The binder covered a surface where the target's strands lie beside a helix. The strands offered small nonpolar side chains and accessible backbone, while the helix presented a leucine flanked by glutamates. The target was a bacterial HicB-like antitoxin domain-containing protein, and the binder a 79-residue minibinder. All structures and binding effects described here were computed rather than measured.

Target sequence: MRKTQQLTAIIEREEKGYVSLCPELDIASQGDTIEEARSNLVEALELFFETADPSEIQDRLITEVFITRLEVSVG

Starting binder sequence: RRSIVFEIFKDGARQALALAREHPEYFPLSPEEIALLERLLSTPNDGSAEAEAVRDEAYKLLQVVRRAYREYVREQRRQ

Computed backbone of the complex, before any changes:
């Protein structure tokens, strides 16, 4: 009945608290905790979809974002 | 240290000020709220504690404007 869209959240610690970024849509939020930053980002994304025409952002929605961890030699 | 998140917040502030200018009856911002958004726009994106504090202070206002924009769009589509 309701559509769901998978999107990426990147959460980064700052001096006080956290910021969150959805790189597919360049939408961001923040919070005092990881969970708050994530849930605030979800709210911002849902507000965006309420106002945007999906056809206008189709290229952004089909872009795949891959996130992985790497080990590199340093020093 | 530059932040892409900080630039996104600045974009939101520009949009909020434009909405308030173009449609003040739907997006009434007080002089204090306008000054806050303008202060965010004039704050260097350098990762300083000051920059983070200004962004944090502006966050709630930007969310209020986002919610107002959703209601504005819903009303325009109804007409």
């Amino acid at each position: 009945m309701r559509k769901t869209q998978q999107l990426t959240a990147i959460i980064e610690r700052e001096e006080k608290g956290y910021v969150s970024l959805c790189p597919e849509l360049d939408i961001a939020s923040q919070g005092d905790t990881i969970e708050e930053a994530r849930s605030n980002l979800v709210e911002a994304l849902e507000l965006f979809f309420e106002t945007a025409d999906p056809s206008e952002i189709q290229d952004r929605l089909i872009t795949e974002v891959f996130i992985t961890r790497l080990e590199v030699s340093v020093g | 240290r530059r932040s892409i998140v900080f630039e996104i917040f600045k974009d939101g502030a520009r949009q909020a000020l434009a909405l308030a200018r173009e449609h003040p009856e739907y997006f009434p911002l007080s002089p204090e709220e306008i000054a806050l958004l303008e202060r965010l726009l004039s704050t260097p994106n350098d990762g300083s504690a000051e920059a983070e504090a200004v962004r944090d202070e502006a966050y709630k206002l930007l969310q209020v404007v986002r919610r107002a924009y959703r209601e504005y769009v819903r009303e325009q589509r109804r007409q």

Binder helix 1 lay on the strands, and helix 3 ran from the loop around target E14 to the target helix. Each round was built on and compared with the best design so far, called the reference.

## Round 1: R67N/R74D

Predicted binding strength for R67N/R74D was far lower than for the starting reference. These helix 3 arginines had formed salt bridges with target E43 and E50, respectively, and the variant could not be placed reliably. Removing positive charges and adding a negative one probably suited this acidic helix poorly.

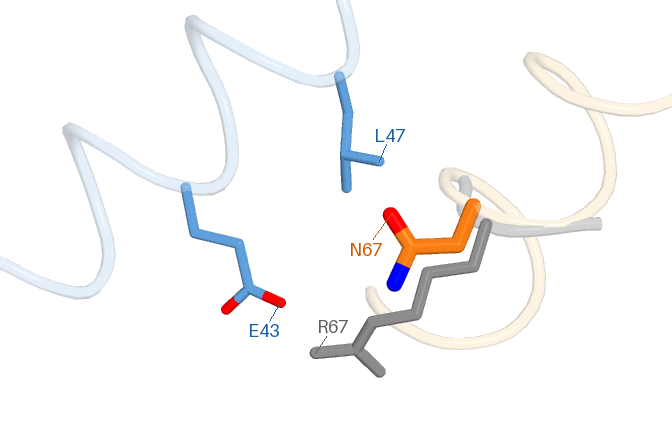
R67N overlaid on the earlier pose near target E43 and L47, with the old side chain gray, the new one orange and target residues blue. Throughout, dashed lines are the polar contacts of just the one model drawn; a bond that most other predictions lack is treated as absent in the text.

## Round 2: Y69S/V73H

With Y69S/V73H applied, binding was predicted to be reduced. Both residues, late in helix 3, had rested against target T51, and no dependable pose emerged without them. The more polar replacements may have covered the threonine's methyl group less well.

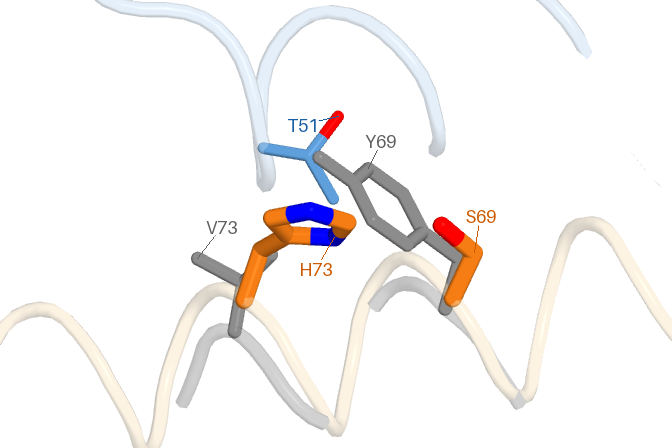
Y69S/V73H overlaid on the earlier pose beside target T51.

## Round 3: A49G/Y59R

The prediction for A49G/Y59R came down to much poorer binding. In helix 3, A49 had only grazed target E15, whereas Y59 had hydrogen-bonded to S29 and N40 and lain against Q30. The variant's placement was uncertain; glycine may have loosened the helix, or arginine may have fitted the tyrosine's site badly.

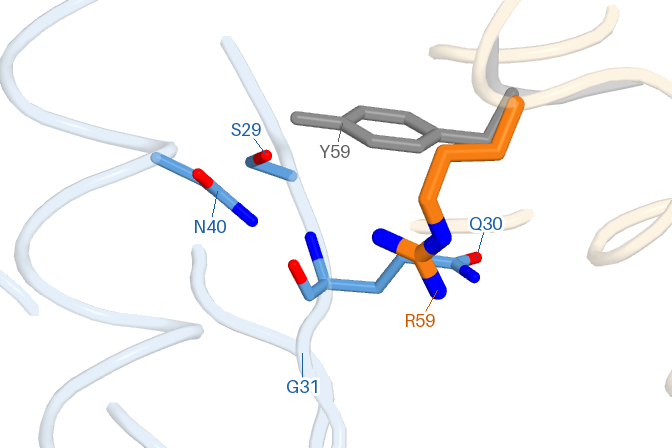
Y59R overlaid on the earlier pose near target S29, Q30 and N40.

## Round 4: D56W/R66Q

The computed verdict on D56W/R66Q was improved binding, and this variant became the reference. Binder D56 had hydrogen-bonded to target Q30; tryptophan instead bonded to E14 and spread over K16, G17, Y18, Q30 and G31. Binder Q66 kept the arginine's contacts with target A44 and L47. A broad ring plausibly suited the glycine-containing patch, although neither change was tested alone.

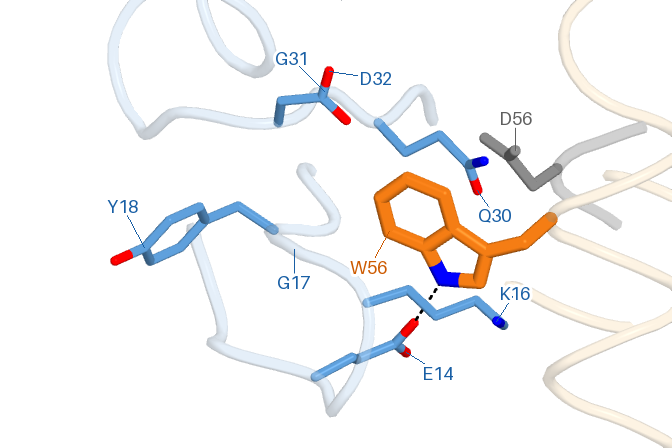
D56W among target E14, K16, G17, Y18, Q30 and G31.

## Round 5: F9R/R67I

Modelled binding for F9R/R67I seemed far weaker than for the reference. F9 in helix 1 had covered target A28, S29 and Q30, while binder R67 had paired with E43. No convincing pose remained, perhaps because one change put charge into a packed site and the other removed a salt bridge.

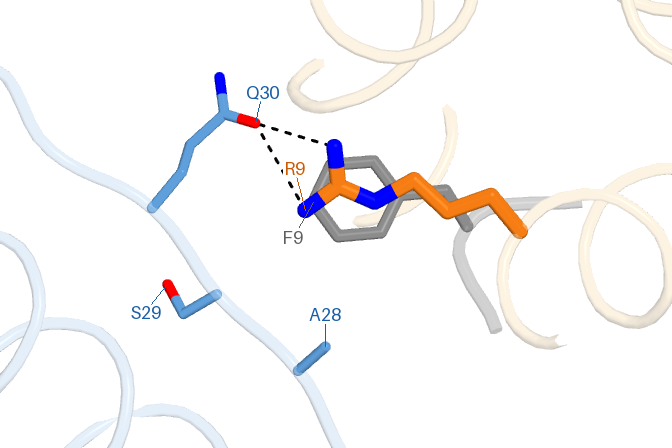
F9R beside target A28, S29 and Q30.

## Round 6: F9P/W56R

With F9P/W56R in place, binding was expected to fall sharply. The binder lost two aromatic rings that had flanked target Q30, and its position became uncertain. Proline, lacking a backbone amide hydrogen, may also have distorted helix 1.

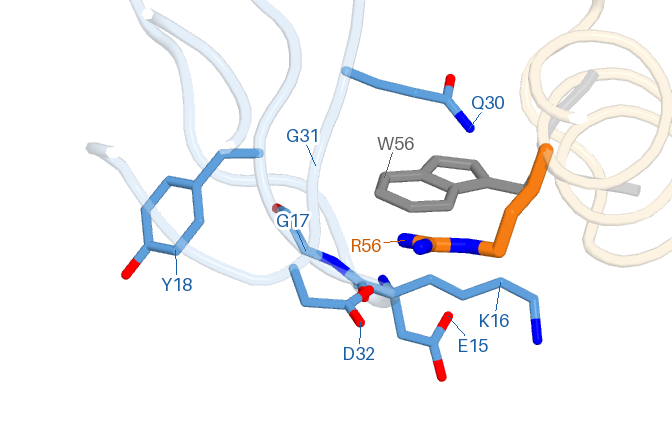
W56R overlaid on the earlier pose near target K16, G17, Q30 and D32.

## Round 7: E52M/R55Y

For E52M/R55Y, the predicted result was much poorer binding. In helix 3, E52 had bonded to the backbone of target E15 despite lying near the like-charged E14, and R55 had paired with E14 and bonded to Q30. The variant had no reliable pose; two largely nonpolar replacements may have suited this acidic loop poorly.

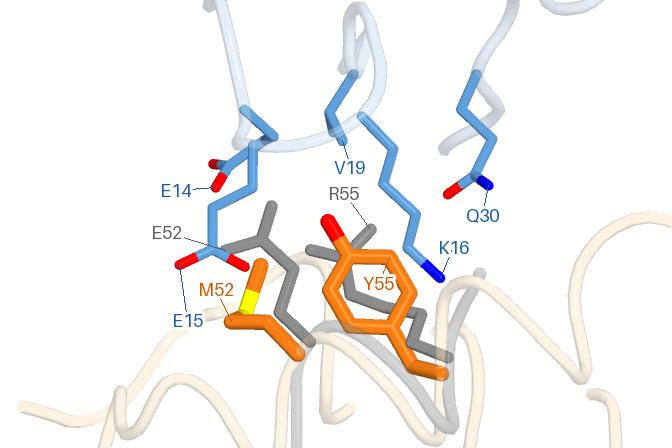
E52M/R55Y near target E14, E15 and Q30.

## Round 8: W56Q/R70L

The modelled verdict on W56Q/R70L was worsened binding. Binder Q56 hydrogen-bonded to target E14 and the K16 backbone but lacked the ring's broad packing. Binder L70 still touched target L47 and E50, without the arginine's salt bridges to E46 and E50. Either loss could have mattered.

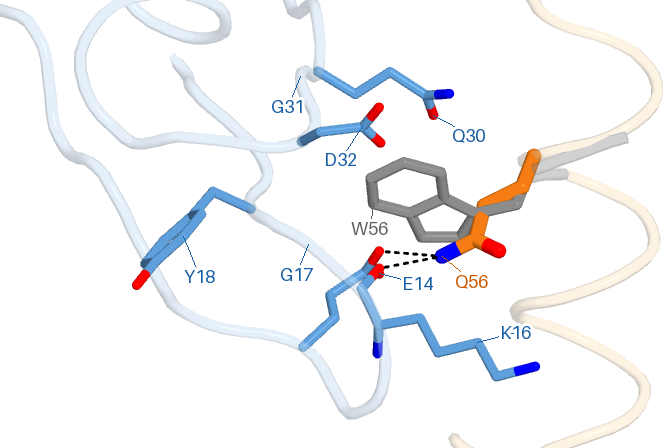
W56Q near target E14, K16, G17 and Q30.

## Round 9: R70F

Predicted binding strength for R70F was lower than for the reference. Phenylalanine settled against target L47, F48 and T51 but gave up the salt bridges to E46 and E50. Nonpolar contact apparently could not replace charge pairing here.

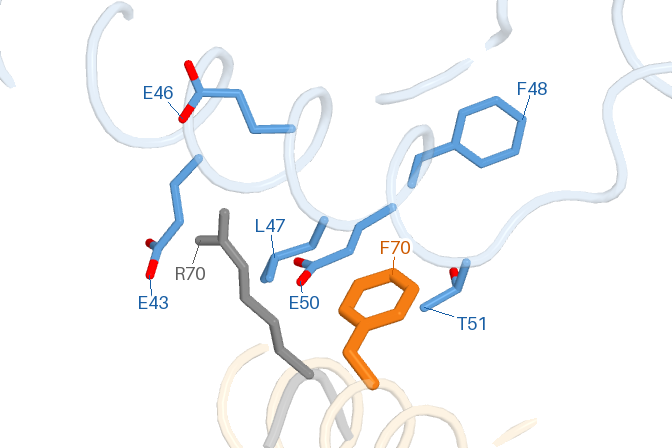
R70F among target E46, L47, F48, E50 and T51.

## Round 10: R55W/R70F

With R55W/R70F applied, computed binding was greatly reduced. The arginines that had paired with target E14, E46 and E50 were gone, and no trustworthy pose was found. Since R70F alone had cost less, tryptophan at binder position 55 appeared to add harm, possibly through its bulk.

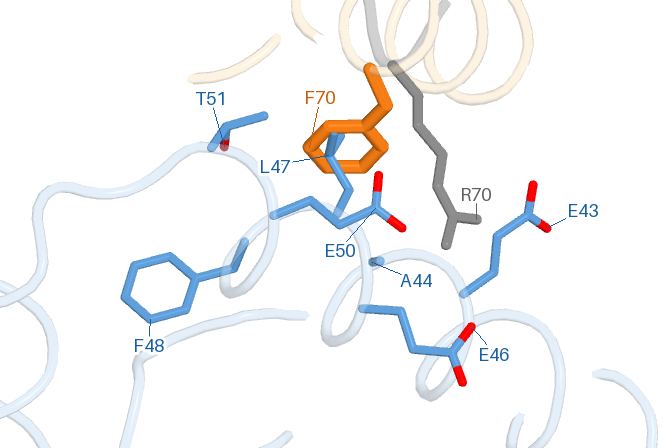
R70F overlaid on the earlier pose near target E46, L47 and E50.

## Round 11: Q63E/Q66I

The prediction for Q63E/Q66I amounted to poorer binding. Midway along helix 3, position 63 exchanged a hydrogen bond with target N40 for a negative charge near E43, a likely source of repulsion. Binder I66 retained contact with target L47 but not A44, which may also have contributed.

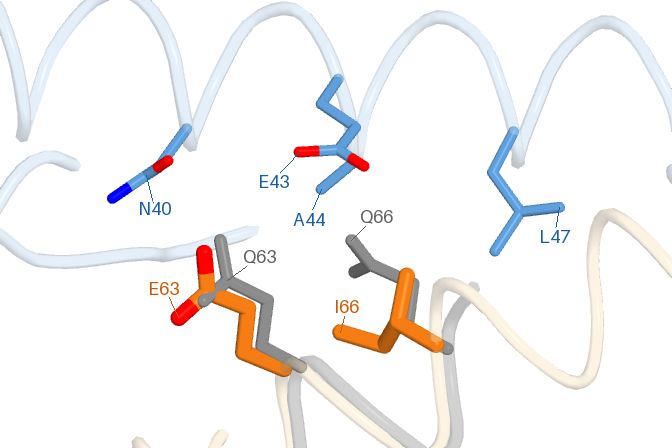
Q63E/Q66I beside target N40, E43, A44 and L47.

## Round 12: R55D

The computed verdict on R55D was improved binding, making it the new reference. Aspartate surrendered the salt bridge to target E14 and the hydrogen bond to Q30, and made no lasting contact itself. Elsewhere, binder W56 gained packing against target E14 and V19, and binder V5 against L21, while other contacts lapsed. A shorter side chain may have let its neighbours settle, but the contacts did not clearly explain the gain.

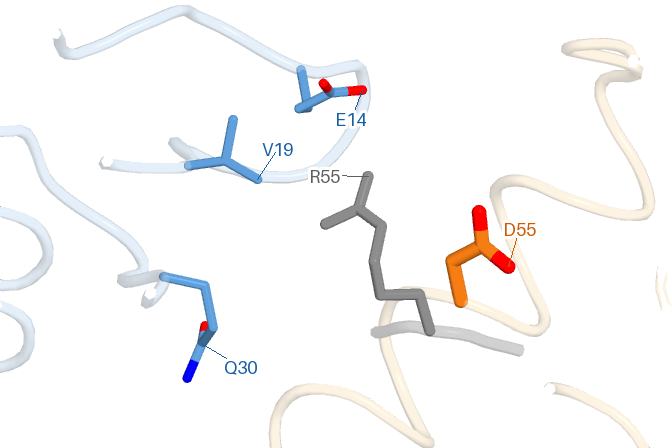
R55D near target E14, V19 and Q30.

## Round 13: G12Y/Y59G

Modelled binding for G12Y/Y59G seemed stronger than for the reference, and both changes were carried forward. In helix 1, Y12 hydrogen-bonded to the backbone of target A28, where glycine had made no consistent contact. Binder G59 only brushed target Q30, against which Y59 had packed, while F9 regained contact with Q30 and the W56 backbone bonded to it. Removing one tyrosine may have made room for the other, though their contributions were not separated.

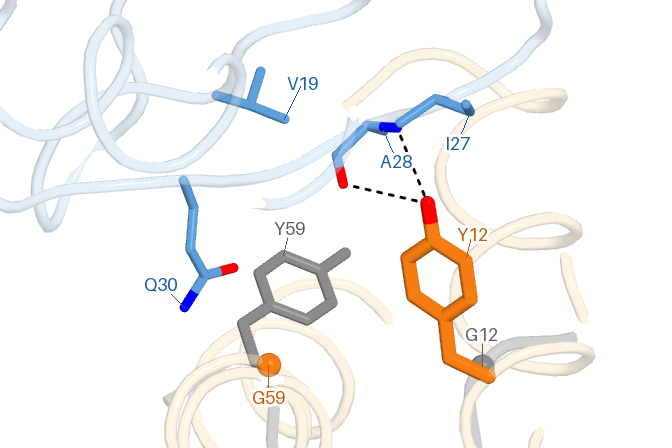
G12Y/Y59G near target V19, I27, A28 and Q30.

## Round 14: Q63H/R70N

With Q63H/R70N introduced, binding was predicted to drop steeply. Binder Q63 had by now bonded to target S29 and the Q30 backbone; histidine instead leaned on E43. Binder N70 touched target L47 but lost the salt bridges to E46 and E50. Both polar losses probably counted.

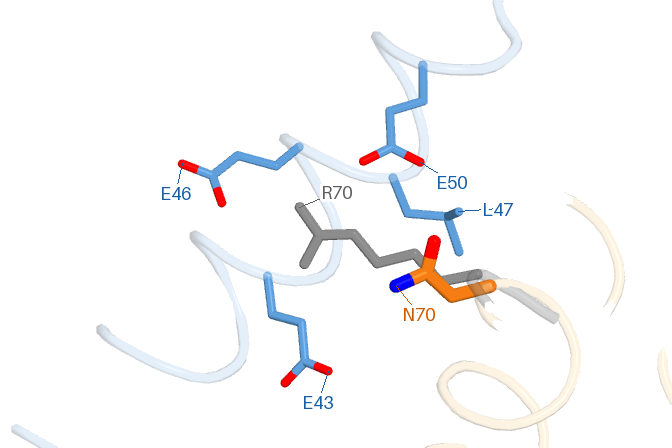
R70N beside target E43, E46, L47 and E50.

## Round 15: Y12Q/W56R

For Y12Q/W56R, the expected result was poorer binding. Binder Q12 preserved the bond to the backbone of target A28. Binder R56 bonded to target Q30 and the K16 backbone and paired with D32, but lacked the tryptophan's packing. The new polar contacts seemingly did not compensate for losing the two rings.

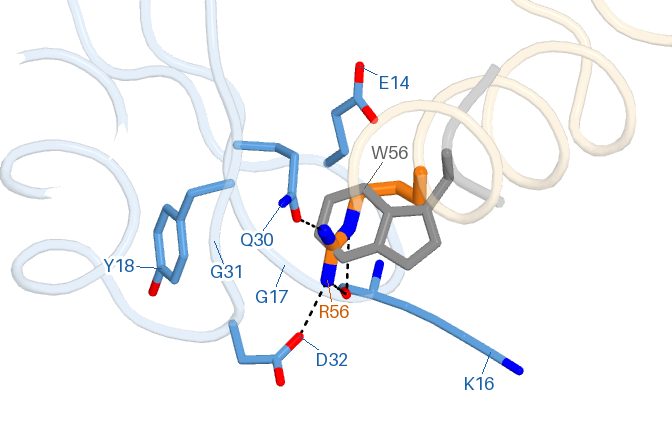
W56R near target K16, Q30 and D32.

## Round 16: I8V

The modelled verdict on I8V was worsened binding. In helix 1, valine kept the contacts with target D26 and A28 and added I27, while binder I4 shifted from D26 to L21 and binder V5 lost L21. The smaller side chain may have altered how the helix sat, although the contacts gave no clear cause.

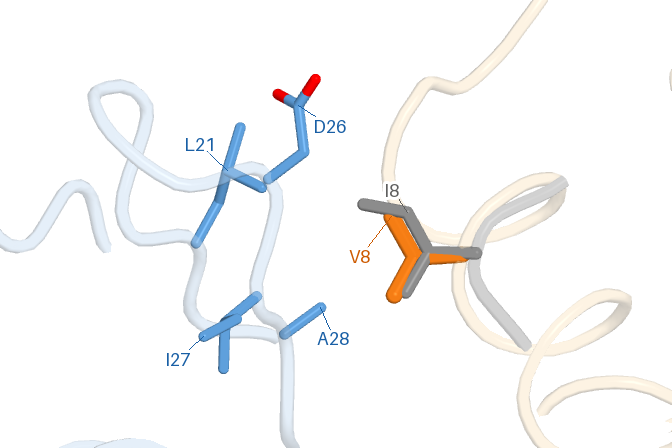
I8V beside target L21, D26, I27 and A28.

## The resulting design

The best design came from round 13. It carried G12Y/R55D/D56W/Y59G/R66Q and was predicted to bind far better than the start, with a confidently modelled interface.

Final binder sequence: RRSIVFEIFKDYARQALALAREHPEYFPLSPEEIALLERLLSTPNDGSAEAEAVDWEAGKLLQVVQRAYREYVREQRRQ

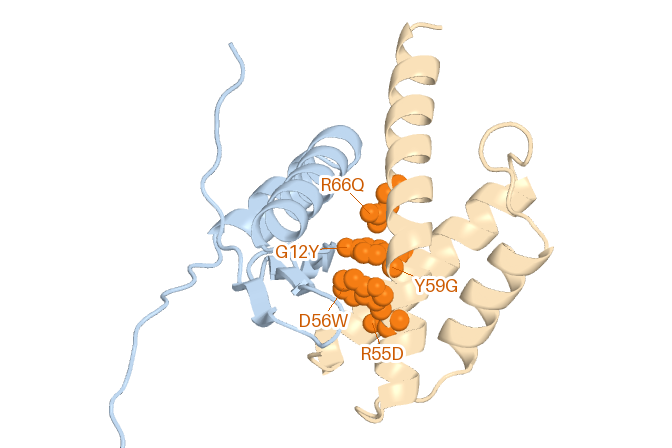
The whole final complex, with the target pale blue, the binder pale orange and side chains that differ from the start as orange spheres.

Over the target's strands, the predictions favored nonpolar binder residues: V5, I8 rather than valine, and F9, all around target A28. They also favored tryptophan at position 56, lying across target K16, G17, Q30 and G31, and tyrosine at 12 combined with glycine at 59. At position 55, a short aspartate was preferred to arginine.

Along the target helix, they favored arginines at binder positions 67, 70 and 74, facing E43, E46 and E50, supported by a neutral, hydrogen-bonding glutamine at 63 and packing from Y69 and V73. They disfavored uncharged replacements at 70, aromatic bulk at 55, negative charge at 63 or 74, and loss of the rings at 9 and 56. Only positions 8, 55 and 70 were changed alone, so the other preferences were inferred from paired changes or contacts.